Side-chain choices in a nanobody against a PIN domain nuclease

The target is a PIN domain nuclease from Bacteroidota: MEIICLDTSVLVEYYRSKDKSKSFWFALSMKYQFNIPAVVKYEILRGDKKKDKFWINIFEYISILPFDTECAEIASEIYQLLKGKNQLVGSDDIMIAATAKKNKLKIATVNSEHFYRIEGIKIISPKDLNL

The starting nanobody, numbered sequentially along its chain: QVQLQESGGGLVQAGGSLRLSCAASGHTVSYLGMGWFRQAPGKEREFVGAISRREGSTSYADSVKDRFTISRDNAKNTVYLEMNNLKPEDTAVYYCAATFPLPGPVPAEELYGYWGQGTQVTVSS

Computed backbone of the complex, before any changes:
């Protein structure tokens, strides 16, 4: 099965869902395997004051993609292109996109507006799965 | 919503065998990671074994390894726990549980989002 990157929004939507079987992540799991960019792990853990065992276990079961020096170069390129078009997004989103781009992976997100202006990456949103 | 119903519990003599069933509704069982857990009186719930979604790889707690087998029947949308050479220490309420997006058999109960009500297994000496 094809491997894709999960954005923070996908994991949080699943975590908060009353019916996990209707979550976007469940629908994705019918077709894809998953990696998580390190920046997504950072975003989740900085908000996880109670150290929920759910997150501890998730990060043991899904591969984490590092943010390395090549990711930094790609993120800088994305930043300059978006700034030049007056279309900057948050720095965490740029770093997530750079990680996906380096690894040639699609990004699954419920916030497609954060990523669709970034050239060279492909997005999967709930609308793409008719959700 | 995924709903799980265990059945097949009861009283059995030590050395005997018993097969538990976990019928799933609301989703196709082959897309679910499924686990079996048990809780004896006065003890914490413990992992028994799990079967991965799709490929059906299995993992078991050391205490039941080689005695218990998990299998899946997609036509009946049901997962089974076949228990052989039962011992009095196997006496517990047995629960089935489901998780979705994860590969491989999952032993961590915190990752299971849906649980059955449990079925009692009593092993007499």
């Amino acid at each position: 099965m094809e491997i894709i990157c999960l954005d923070t929004s996908v994991l949080v939507e699943y975590y908060r869902s009353k019916d996990k079987s209707k979550s976007f992540w469940f629908a994705l799991s019918m077709k894809y395997q998953f990696n998580i960019p390190a920046v997504v792990k950072y975003e989740i853990l900085r908000g996880d004051k109670k150290k929920d065992k759910f997150w501890i276990n998730i990060f043991e079961y899904i591969s984490i993609l590092p943010f390395d020096t090549e990711c930094a170069e790609i993120a800088s390129e994305i930043y300059q292109l978006l700034k030049g078009k007056n279309q900057l997004v948050g720095s965490d989103d740029i770093m997530i996109a750079a990680t996906a781009k380096k690894n040639k992976l699609k990004i699954a997100t419920v916030n497609s507006e954060h990523f669709y202006r970034i050239e060279g990456i492909k997005i999967i949103s709930p609308k793409d799965l008719n959700l | 919503q995924v709903q799980l119903q265990e059945s097949g519990g009861g009283l059995v003599q030590a050395g005997g065998s018993l097969r538990l069933s976990c019928a799933a509704s609301g989703h196709t069982v082959s897309y679910l990671g499924m686990g079996w857990f048990r809780q004896a009186p006065g003890k914490e719930r413990e992992f028994v074994g799990a079967i991965s979604r799709r490929e059906g790889s299995t993992s078991y707690a050391d205490s039941v390894k080689d005695r218990f087998t998990i299998s899946r029947d997609n036509a009946k949308n049901t997962v089974y726990l076949e228990m052989n050479n039962l011992k009095p220490e196997d006496t517990a309420v047995y629960y089935c549980a489901a998780t979705f997006p994860l590969p491989g058999p999952v032993p961590a109960e915190e990752l299971y989002g849906y649980w059955g009500q449990g079925t009692q297994v009593t092993v007499s000496s």

All structures and effects described here come from a structural model, so they are plausible predictions that no measurement has verified.

Problem. The binder's P103, in CDR3, only grazes target Y61. What does P103Y do?

Solution. Predicted affinity is about the same, and the starting sequence remains the working design. The tyrosine lies against target Q33 and F34 and hydrogen-bonds to the F34 backbone, so added contacts need not bring a gain.

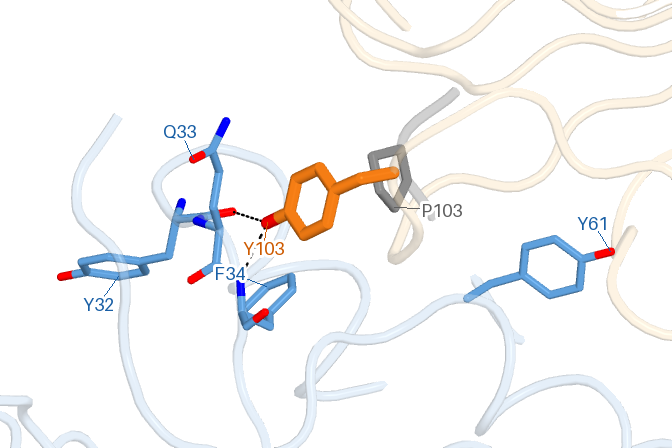
P103Y, with the old side chain in gray, the new in orange, and target Y32, Q33, F34 and Y61 in blue. In every panel, a dashed line is a polar contact in that particular model; the text counts only contacts that most of the models share.

Problem. In CDR3, L111 rests on target F54, N57, I58 and Y61, while Y114 touches target K20 and hydrogen-bonds to its backbone and to D19. How does L111Y/Y114H fare?

Solution. This variant is far less likely to bind, by the model, which cannot place it reliably. Tyrosine may crowd the leucine's site, or the shorter histidine may miss its partners; the two effects cannot be separated.

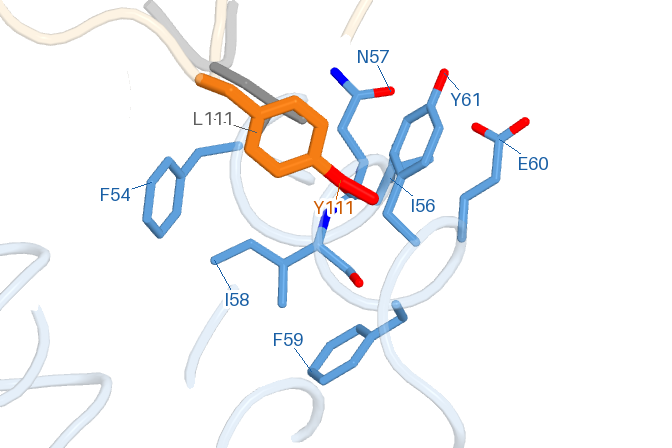
L111Y with target F54 and I56 through Y61.

Problem. P107 of CDR3 leans on target Y61. What follows from P107R?

Solution. Predicted affinity rises sharply, and this becomes the working design. The backbone of R107 hydrogen-bonds to target Y61, which binder L102 now touches too. Proline lacks a backbone NH, so the benefit may come from freeing the main chain rather than from arginine's charge.

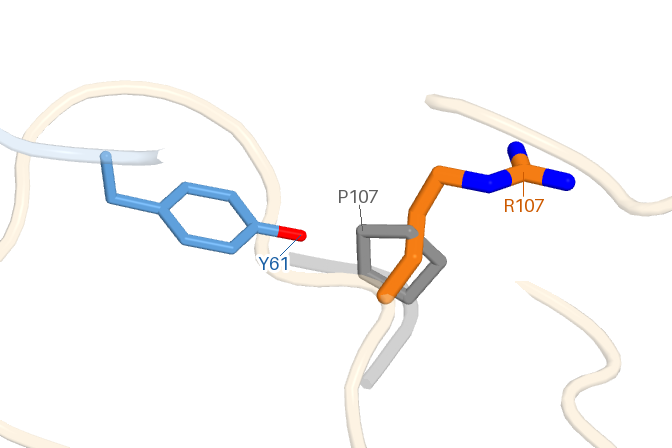
P107R with target Y61.

Problem. G104, in CDR3, has no lasting contact with the target. Does G104R matter?

Solution. The predicted effect is strongly negative. The nanobody adopts a different pose, and the arginine finds no stable partner. The substitution may disturb the shape of this particular loop.

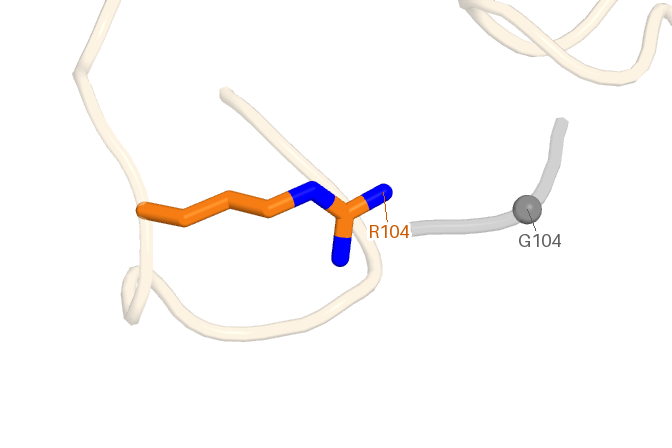
G104R, with the old binder laid onto the new pose and no target residue near enough to draw.

Problem. P101 of CDR3 sits against target Y14 and W25. What happens with P101L?

Solution. Predicted affinity falls steeply. Leucine touches the same two rings, but binder L102 loses target W25. Proline's rigidity probably helps position its neighbors.

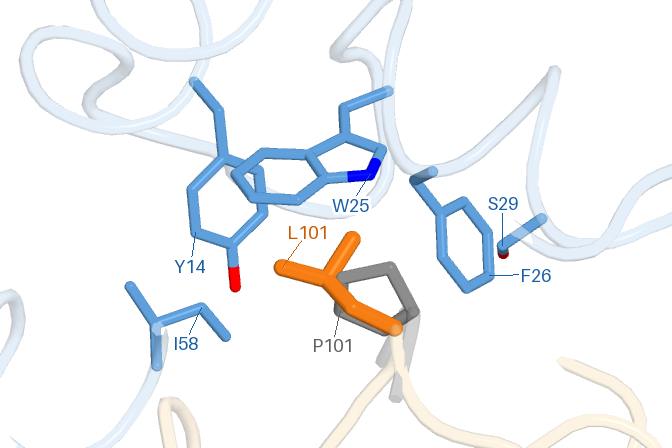
P101L with target Y14, W25, F26, S29 and I58.

Problem. In CDR1, H27 lies on target F26. How does H27F compare?

Solution. The substitution is expected to hurt. Phenylalanine still meets target F26, so the contacts leave the loss unexplained.

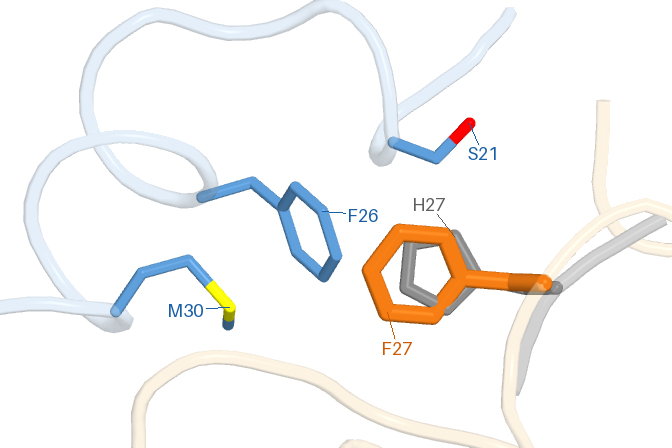
H27F with target S21, F26 and M30.

Problem. F100 of CDR3 touches target Y14, K20, S21 and F26. What is the effect of F100W?

Solution. Predicted affinity is lower. Tryptophan keeps the last three contacts, but meets target Y14 through a backbone hydrogen bond in place of packing. The larger ring may fit this site less well.

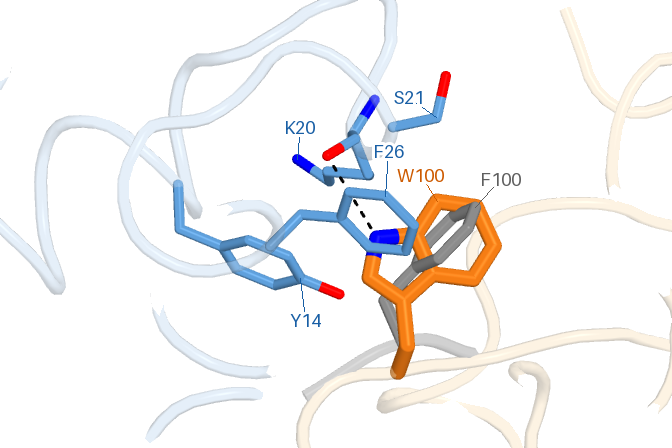
F100W with target Y14, K20, S21 and F26.

Problem. E110, in CDR3, lies against target K53 and hydrogen-bonds to target N57. What does E110W bring?

Solution. Binding becomes much less likely, by the model, and no dependable pose emerges. A bulky ring probably suits this polar spot poorly, and it removes a negative charge beside a lysine.

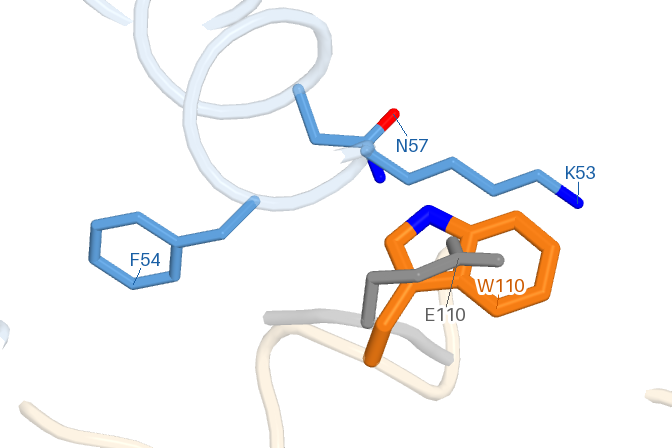
E110W with target K53, F54 and N57.

Problem. L102 of CDR3 nestles among target W25, I58, Y61 and I62. How does L102F fare?

Solution. The predicted effect is positive, and the variant becomes the working design. Phenylalanine keeps all four partners and plausibly fills this hydrophobic patch better. Nearby, binder L32 gains target F26, binder F100 trades target K20 and S21 for W25 and S29, and binder P101 leaves target Y14.

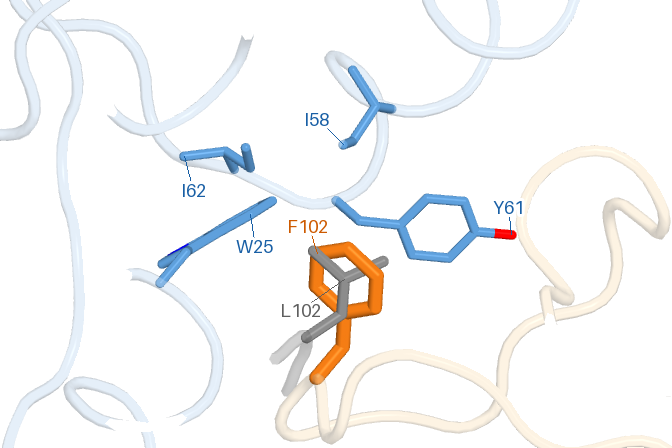
L102F with target W25, I58, Y61 and I62.

Problem. With F102 in place, binder G104 still has no regular partner. What does G104R do now?

Solution. Predicted affinity hardly moves, and glycine stays. This time the arginine touches target Y61 and hydrogen-bonds to the backbone of target E60. The same substitution was very costly beside L102, so its effect appears to depend on the surrounding loop.

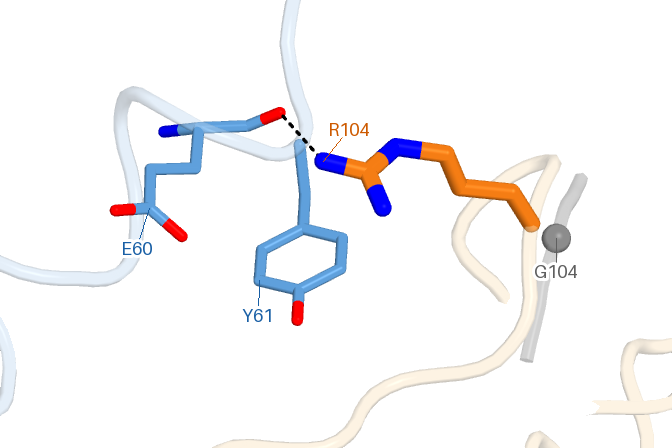
G104R with target E60 and Y61.

Problem. The binder's L32, in CDR1, touches target F26. What comes of L32M?

Solution. Predicted affinity is much lower. Methionine does not hold that contact, and binder F100 loses target Y14, W25 and S29, although binder R54 and P101 gain target M1 and W25, respectively. Branched leucine may brace F100 better than a flexible methionine can.

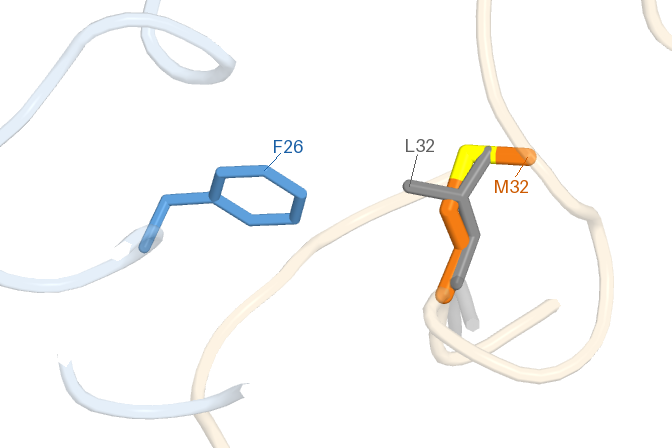
L32M with target F26.

Problem. Binder F100 now touches target Y14, W25, F26, S29 and F34, while binder E110 still meets target K53 and N57. How does F100Y/E110N turn out?

Solution. The pair is expected to hurt considerably. Tyrosine touches target Y14, S21 and F26, giving up W25, S29 and F34. Asparagine keeps the hydrogen bond to target N57 but loses K53. A hydroxyl in a hydrophobic site, the lost charge, or both could be responsible.

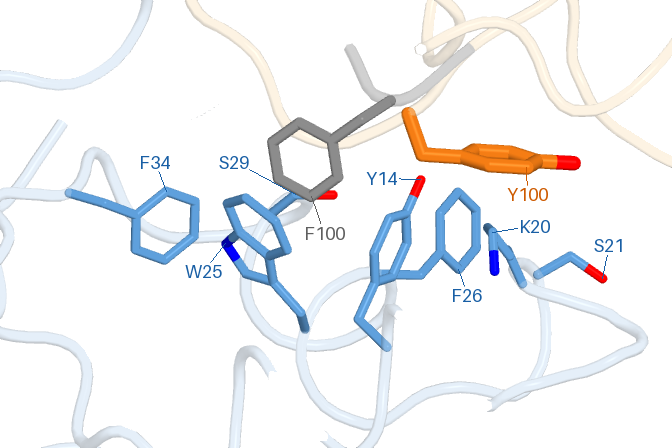
F100Y with target Y14, K20, S21, W25, F26, S29 and F34.

Problem. Binder R107 hydrogen-bonds through its backbone to target Y61. What happens when R107P restores the original residue?

Solution. Predicted affinity drops a long way. Proline touches target Y61 without the hydrogen bond, binder L32 loses target F26, and binder F100 cedes target Y14 and W25 to P101. This supports the idea that the backbone at 107 helps seat the whole loop.

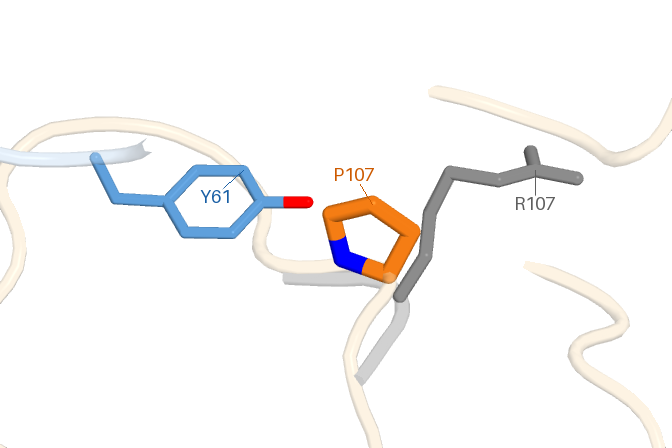
R107P with target Y61.

Problem. Neither the binder's S57, in CDR2, nor its G104 keeps a contact with the target. What does S57R/G104L do?

Solution. The variant is more likely to bind, by the model, and is carried forward as the working design. Neither new side chain settles against the target, so contacts offer no explanation, and neither substitution can be credited alone.

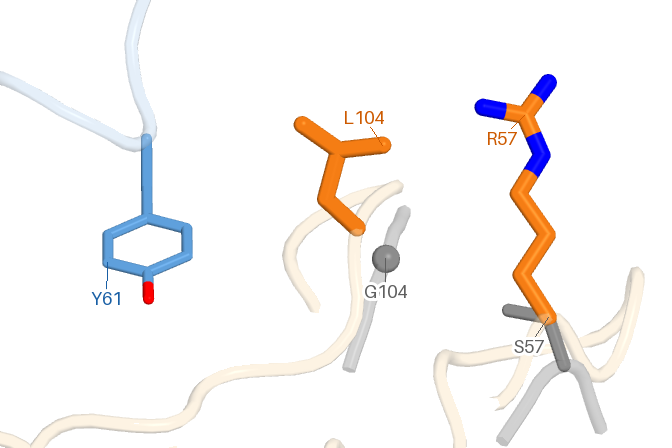
S57R/G104L with target Y61.

Problem. Binder P101 now rests on target F26 and S29. How does P101I compare?

Solution. The predicted effect is negative. Isoleucine touches target Y14, W25 and S29, while binder F100 moves from target W25, S29 and F34 to K20 and S21. As with leucine here, replacing proline seems to unsettle a neighbor.

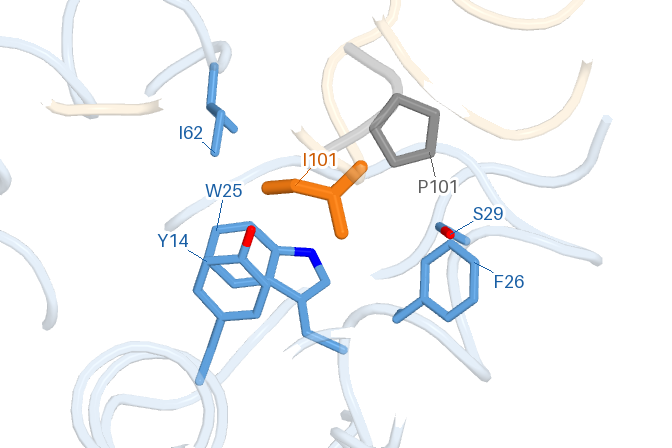
P101I with target Y14, W25, F26, S29 and I62.

Problem. P105 of CDR3 just brushes target Y61. Does P105N make a difference?

Solution. Predicted affinity falls heavily. Asparagine brushes target Y61 just as lightly, but binder L32 loses target F26, and binder F100 exchanges target W25 and S29 for K20 and S21. This proline probably acts by holding the loop's shape.

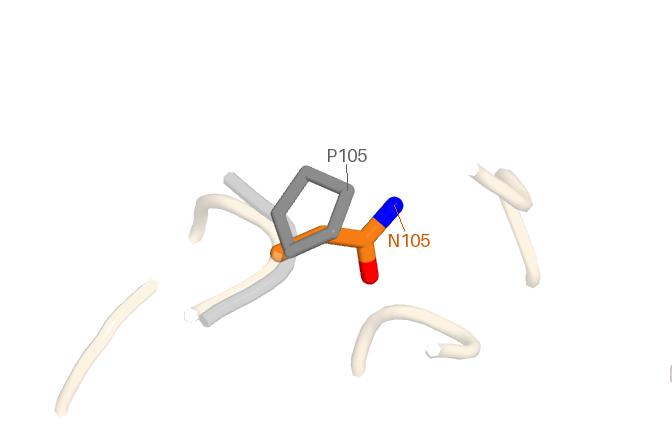
P105N, with no target residue near enough to draw.

Problem. Binder F100 spans target Y14, W25, F26, S29 and F34. What is the result of F100V?

Solution. The model makes this variant far less likely to bind. Valine reaches only target F26, the pose shifts, and binder L32 and P101 lose their contacts. Valine is presumably too small to bridge these aromatic rings.

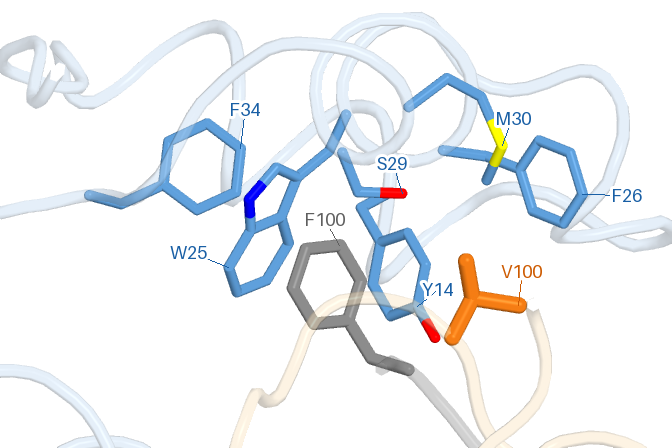
F100V with target Y14, W25, F26, S29, M30 and F34.

Problem. R54, in CDR2, touches target M1. What does R54S change?

Solution. Predicted affinity is essentially unchanged, and the working design keeps its arginine. Serine makes no lasting contact, which suggests that touching the target's N-terminus contributes little.

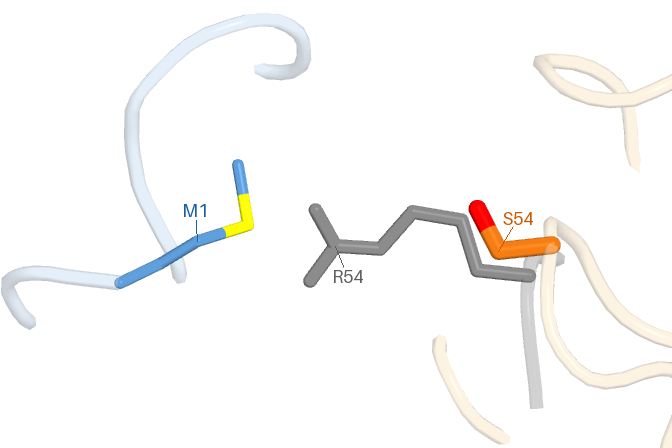
R54S with target M1.

The best design overall carries S57R/L102F/G104L/P107R, with a confidently modelled interface and much higher predicted affinity than the start: QVQLQESGGGLVQAGGSLRLSCAASGHTVSYLGMGWFRQAPGKEREFVGAISRREGRTSYADSVKDRFTISRDNAKNTVYLEMNNLKPEDTAVYYCAATFPFPLPVRAEELYGYWGQGTQVTVSS

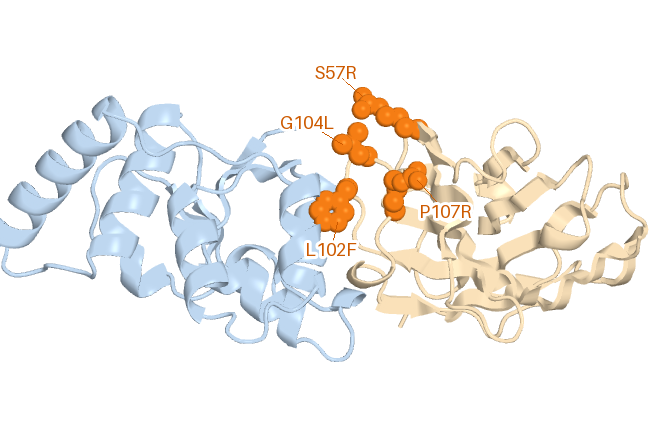
The final complex, with the target in pale blue, the binder in pale orange and side chains that differ from the start as orange spheres.

The predictions favor a binder whose CDR3 covers the target's aromatic and hydrophobic surface. Phenylalanine at 100 suits the site around target Y14, W25, F26 and F34 better than the larger tryptophan or smaller valine. Phenylalanine at 102 is preferred to leucine against target W25, I58, Y61 and I62. Position 107 does best with arginine, probably because its backbone can hydrogen-bond to target Y61. In CDR1, the model prefers H27 and L32 against target F26.

At the polar edges, the predictions favor keeping binder E110 beside target K53 and N57. Binder Y114, bonded to target D19, K20 and S21, and binder L111, on target F54, I58 and Y61, also look worth keeping, though they are only tested together, as are the retained S57R and G104L.

The changes to avoid, by the model, are removing the prolines at 101 and 105, putting proline at 107, and placing a bulky ring at 110. New contacts from 103 or 104 bring no predicted gain in themselves; what seems to count is a loop that keeps F100 and F102 seated.